# Side-chain fit between a minibinder and a Priestia DUF4183 domain

A surface that mixes exposed nonpolar side chains with free backbone groups poses a double problem: a binder must cover the former while supplying hydrogen bonds to the latter. The DUF4183 domain-containing protein from Priestia presented such a site, formed mainly by a loop and neighbouring strands. All structures were computed rather than measured, as was every judgement of whether binding rose, fell or held.

Target sequence: MATTSLLYVTSSDGEKLEYTDSDASPNSETNEILSPSEVSYINLFINGMIQPQSNYTVEKGKLVLNEPLEETTPIVLQFIIIN

Starting minibinder, 94 residues: MEIIKKEKNYALVRDKDDDGREYIASFQRRPELDVISIGIPYGSNGFLSIIYIPLDGKFTLEIFGKNSKISKEEIKKLAKKALKIYKKIKKLFQ

Each trial altered the binder and was compared with the reference, the best design up to that point.

## 1. Ser26Tyr + Tyr52Ser

Ser26, in the binder's third strand, hydrogen-bonded to the backbone of target Ile50, while Tyr52, in the fifth, had no persistent contact. By the model's reckoning, the variant was a far weaker binder than the reference. It could not be placed reliably. A ring at position 26 may have crowded the target loop, although losing Tyr52 could also have disturbed the binder's fold.

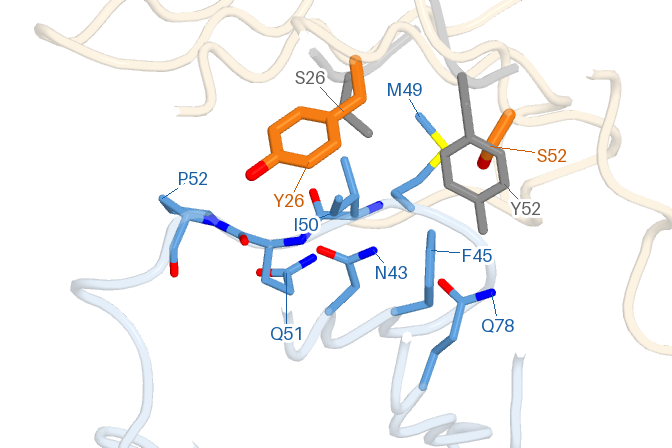
Ser26Tyr + Tyr52Ser overlaid on the reference pose near target Met49 and Ile50, with old side chains gray, new ones orange and target residues blue. Only one of the repeated predictions is pictured each time, with dashes for its possible hydrogen bonds; the discussion ignores those that don't recur across predictions.

## 2. Tyr10Trp + Leu33Arg

Tyr10, in the second strand, rested on target Gln51 and Pro52, and Leu33, in the fourth, on target Tyr41. The predicted verdict was sharply reduced binding. No dependable pose emerged, and either the larger ring or the charge introduced at a nonpolar contact could have been responsible.

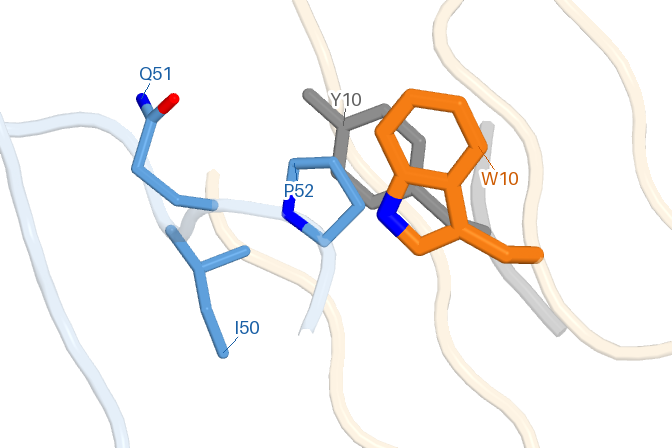
Tyr10Trp overlaid on the reference pose beside target Ile50, Gln51 and Pro52.

## 3. Tyr10Pro

This substitution replaced only the ring lying against target Gln51 and Pro52. Introducing it greatly lowered the predicted affinity, and the complex became uncertain. Proline lacks both the aromatic face and the backbone NH used in strand pairing, so contact and sheet may have suffered together.

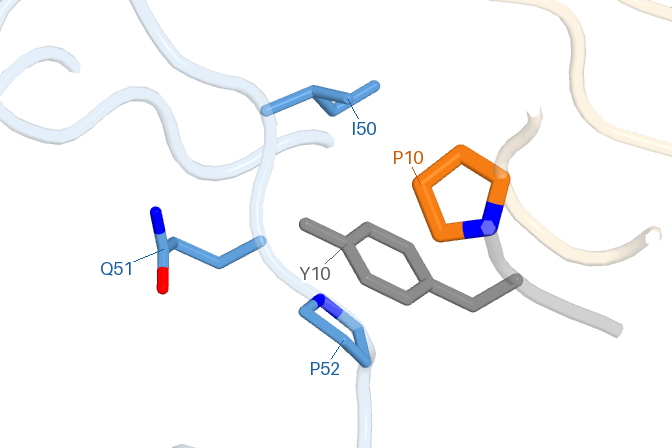
Tyr10Pro beside target Ile50, Gln51 and Pro52.

## 4. Ser26Leu + Leu48Met

Ser26 bonded to the target's Ile50 backbone, and binder Leu48, in the fifth strand, lay against target Gly48. The variant was modelled as a worse binder than the reference, with no convincing pose. A second setback involving a larger residue at 26 suggested limited room, though methionine's share was unresolved.

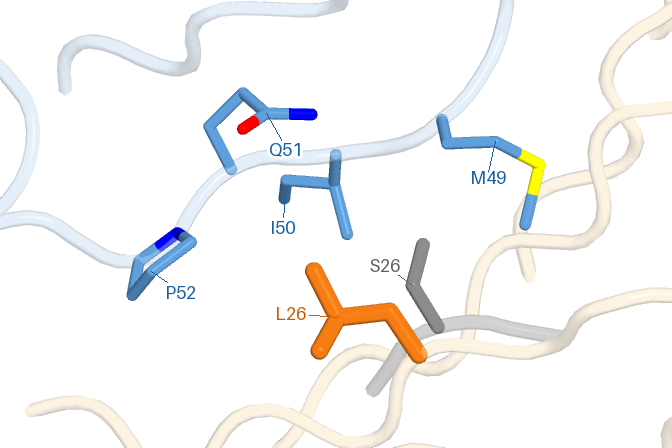
Ser26Leu overlaid on the reference pose near target Met49 and Ile50.

## 5. Gln28Asn + Glu32Ala

Gln28, in the third strand, touched target Ile50. Glu32, in the following loop, lay against target Tyr41 and hydrogen-bonded to it through both side chain and backbone. By the model's reckoning, the variant bound about as well as the reference, which was retained. Asn28 still reached Ile50 and Ala32 kept the backbone bond, suggesting that the glutamate side chain was dispensable.

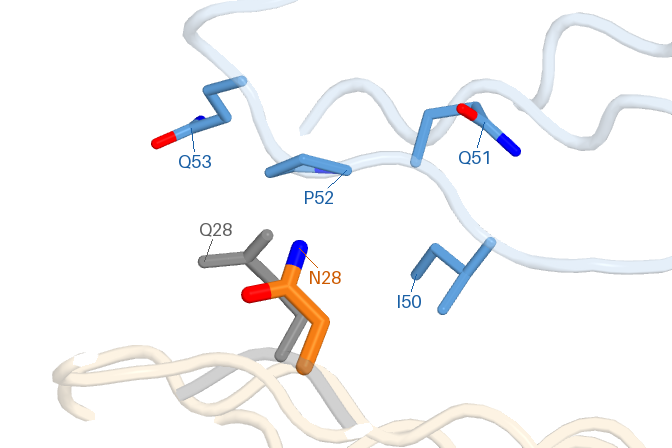
Gln28Asn beside target Ile50, Gln51, Pro52 and Gln53.

## 6. Leu33Met

Binder Leu33 made a nonpolar contact with target Tyr41. The computed verdict was essentially unchanged binding, and leucine stayed. Methionine touched both Tyr41 and Ile80 of the target, while binder Leu55 met target Met1. The added contact perhaps only offset the cost of ordering a more flexible chain.

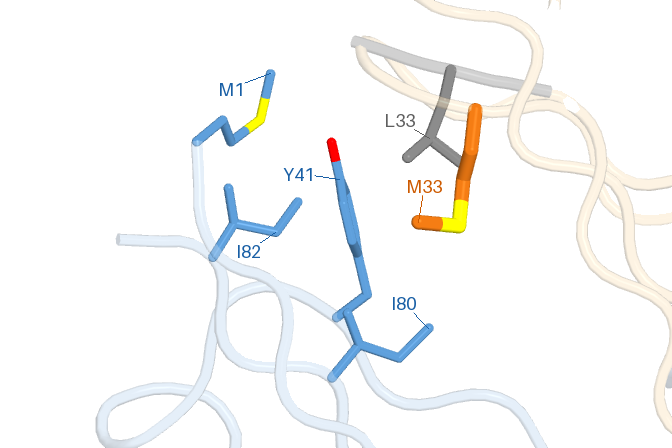
Leu33Met with target Met1, Tyr41, Ile80 and Ile82.

## 7. Ser37Lys

Ser37, in the fourth strand, hydrogen-bonded to the backbone of target Ile50. Introducing lysine lowered the predicted affinity severely and left no credible pose. A long, charged chain probably could neither fit against the loop nor reproduce the hydroxyl's short-range bond.

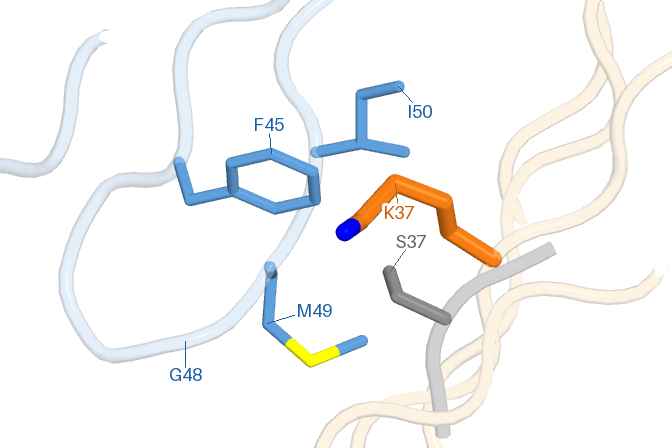
Ser37Lys overlaid on the reference pose near target Phe45, Gly48, Met49 and Ile50.

## 8. Val35Ile

Val35, also in the fourth strand, lay against target Ile50. The variant was predicted to be about as good a binder as the reference and was not adopted. Isoleucine kept the same contact, apparently preserving valine's β-branched shape without finding a use for its extra carbon.

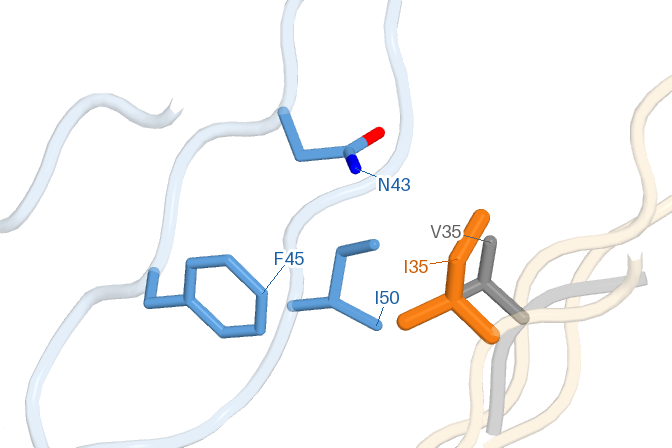
Val35Ile with target Asn43, Phe45 and Ile50.

## 9. Glu32Asn

This trial altered only the loop glutamate that bonded to and rested on target Tyr41. By the model's reckoning, binding matched the reference, which remained in place. Asn32 merely grazed Tyr41, and binder Pro31 lost its contact with that ring. As with alanine, the loop's side-chain contacts appeared to matter little.

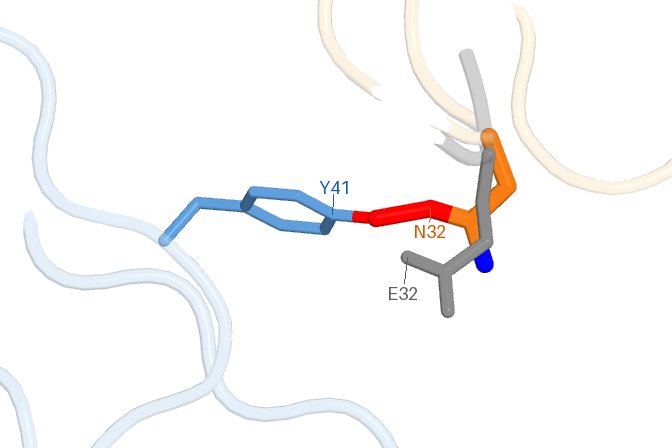
Glu32Asn beside target Tyr41.

## 10. Ser26Ala + Ile51Val

Ser26 supplied a hydrogen bond to the target's Ile50 backbone, whereas binder Ile51, in the fifth strand, had no lasting target contact. The predicted verdict was improved binding, and the variant became the reference. Ala26 only brushed target Met49 and Ile50, and Val51 made no steady contact. The serine bond was thus expendable here. Smaller side chains may have let the surfaces settle together, but neither substitution could be credited alone.

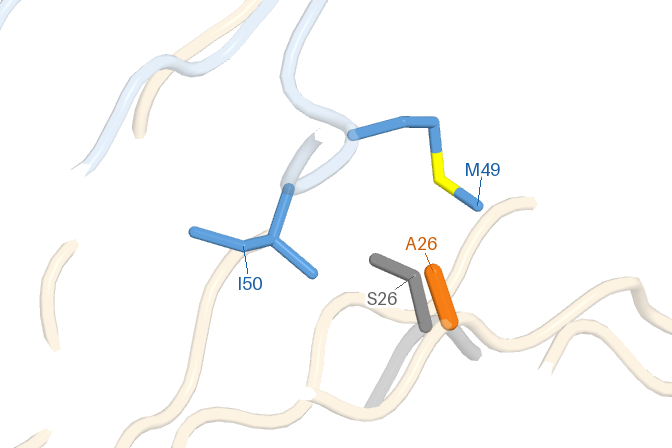
Ser26Ala beside target Met49 and Ile50.

## 11. Ala26Trp + Ser37Gly

Ala26 lightly touched the target loop, while Ser37 now bonded to the backbones of target Gly48 and Ile50 and lay against Met49. Introducing the pair greatly lowered the modelled affinity, and no reliable complex formed. Crowding at 26 and loss of the hydroxyl at 37 were both plausible causes, each consistent with earlier trials.

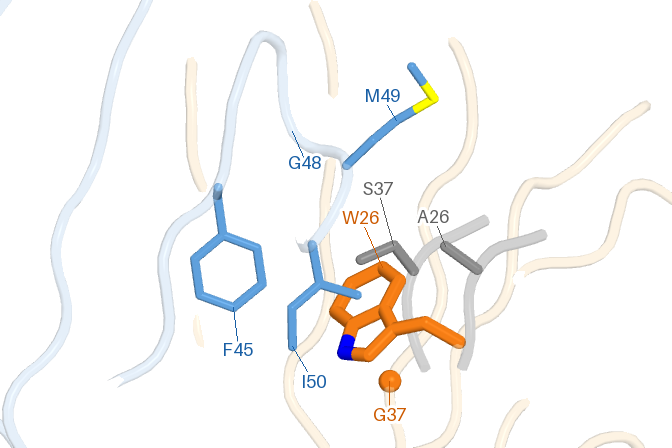
Ala26Trp + Ser37Gly overlaid on the reference pose near target Phe45, Gly48, Met49 and Ile50.

## 12. Val35Ala + Lys66Tyr

In this reference, Val35 contacted target Phe45 and Ile50, and Lys66, in a binder loop, touched target Asn47. The variant was predicted to be a worse binder. Ala35 scarcely reached target Asn43 and Ile50, and Tyr66 found no stable partner. Binder Pro31 and Glu32 lost interactions with target Tyr41, as did Ser37 with Met49. An underfilled nonpolar patch was a likely cause, though not separable from the change at 66.

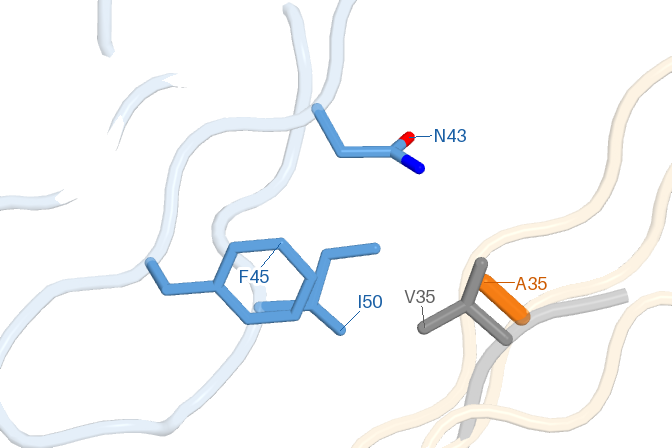
Val35Ala with target Asn43, Phe45 and Ile50.

## 13. Gln28Leu + Arg30Lys

Gln28 touched target Ile50. Arg30, on the same strand, lay against target Tyr41 and Gln53 and hydrogen-bonded to Asn43 and the Ile42 backbone. By the model's reckoning, the variant was a far weaker binder, and its placement was uncertain. Lysine keeps the charge but lacks arginine's flat array of donors, a possible explanation that this pair alone could not establish.

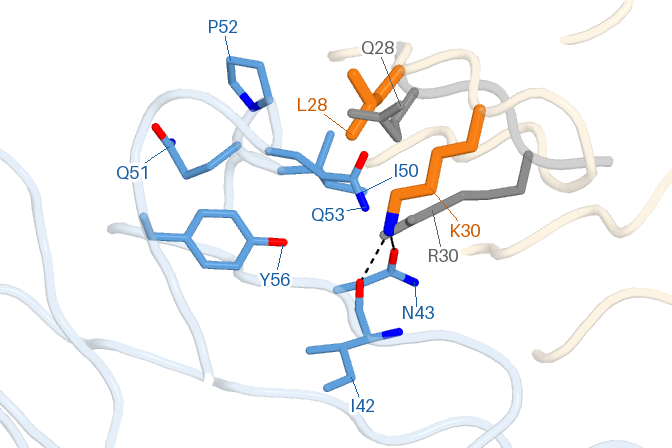
Gln28Leu + Arg30Lys with target Ile42, Asn43, Ile50 and Gln53.

## 14. Gln28Leu + Pro54Asp

Gln28, adjoining target Ile50, was changed along with the fifth-strand Pro54, which had no steady target contact. The computed verdict was improved binding, and both substitutions entered the reference. Leu28 rested on Ile50, while Asp54 made no lasting contact. Binder Ser49 and Val51 gained contacts with target Gly48 and Phe45, respectively. Pro31 traded its packing on target Tyr41 for a backbone bond, and Glu32 and Tyr10 lost bonds involving their own and the target's backbone, respectively.

Leucine may have matched the nonpolar neighbour better, or removing proline may have relaxed the strand. Either way, tolerance of Leu28 implicated Arg30Lys in the preceding loss.

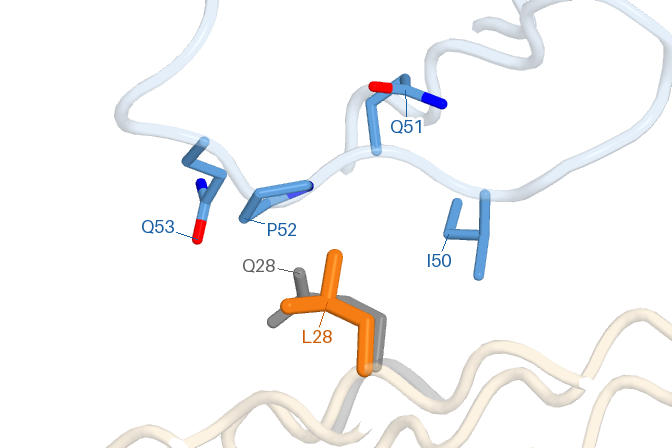
Gln28Leu beside target Ile50, Gln51, Pro52 and Gln53.

## 15. Val35Leu + Gly39Tyr

Val35 contacted target Phe45 and Ile50, and Gly39, further along the fourth strand, grazed target Met49. Introducing the pair lowered the predicted affinity substantially. Leu35 additionally reached target Asn43 and Ser37 gained packing, but Tyr39 only skimmed target Asn47 and Met49. Binder Phe47 and Phe64 lost contact with target Asn47 and Phe45, respectively, and the backbone bond to target Tyr41 shifted from Pro31 to Glu32. Added bulk at either position may have displaced neighbouring contacts.

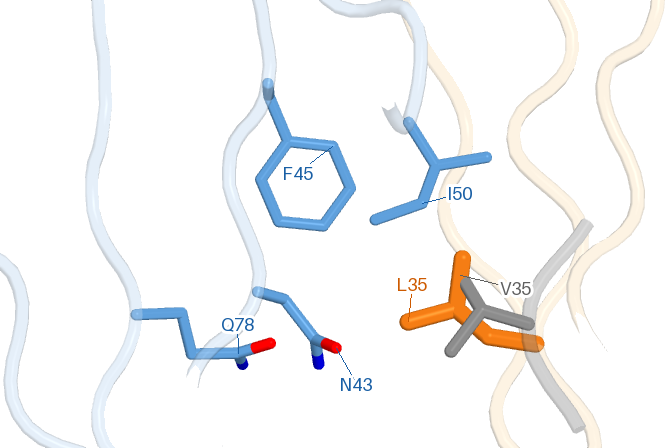
Val35Leu with target Asn43, Phe45, Ile50 and Gln78.

## 16. Phe27Leu

Phe27, in the third strand, made only marginal contact with target Ile50. The variant was predicted to be a better binder and became the reference. Leu27 remained marginal, but binder Glu7 regained a hydrogen bond to target Ser54, and Ser37 bonded to the target's Gly48 backbone and packed against Ile50. Arg30, Pro31 and Phe47 lost interactions with target Gln53, Tyr41 and Asn47, respectively. Direct contact did not explain the gain, which may have reflected repacking within the binder.

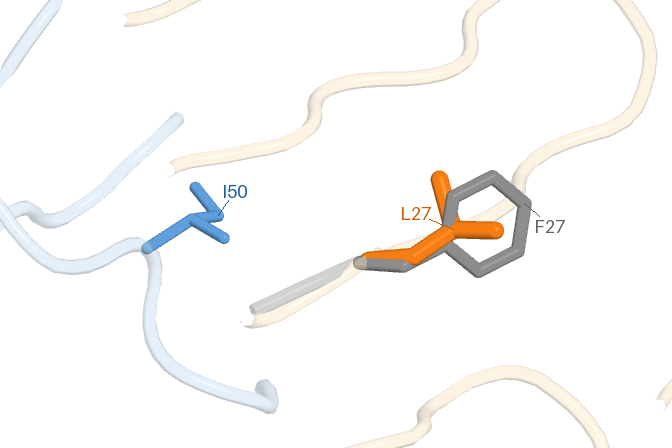
Phe27Leu beside target Ile50.

## The preferred design and the demands of the site

The best design carried Ser26Ala + Phe27Leu + Gln28Leu + Ile51Val + Pro54Asp. It was predicted to bind far better than the starting design, with a confidently modelled interface.

Final sequence: MEIIKKEKNYALVRDKDDDGREYIAALLRRPELDVISIGIPYGSNGFLSIVYIDLDGKFTLEIFGKNSKISKEEIKKLAKKALKIYKKIKKLFQ

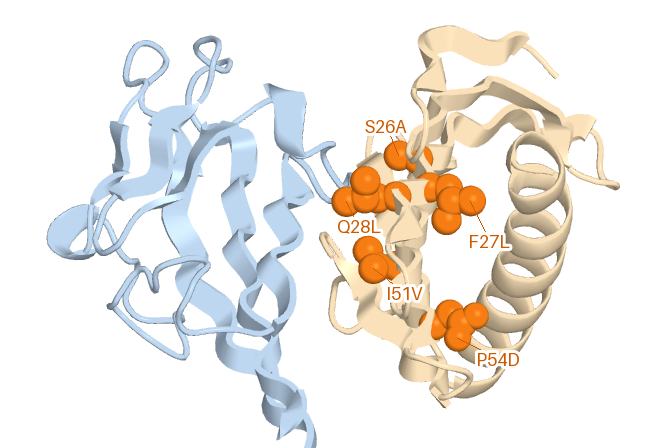
The final complex, with the target pale blue, the binder pale orange and substituted side chains as orange spheres.

The predictions favored nonpolar cover for target Phe45 and Ile50, provided by binder Leu28, Val35, Val51 and Phe64, with valine or isoleucine acceptable at 35. Target Tyr41 accepted leucine or methionine at binder position 33, and target Pro52 was best left against Tyr10. The favored polar anchors were Ser37, bonding to the target's Gly48 and Ile50 backbone, and Arg30, bonding to its Asn43 and Ile42 backbone. Binder Glu7 and Ser49 added bonds to target Ser54 and Gly48, while the side chain at 32 mattered little.

The predictions also favored a small residue at 26 and leucine over phenylalanine at 27. They argued against proline at 10 and lysine at 37 and, less certainly because the substitutions were paired, against bulk at 26 or 39, lysine at 30 and alanine or leucine at 35. Overall, they favored a close fit around the target loop, and extra contacts alone did not raise the predicted affinity.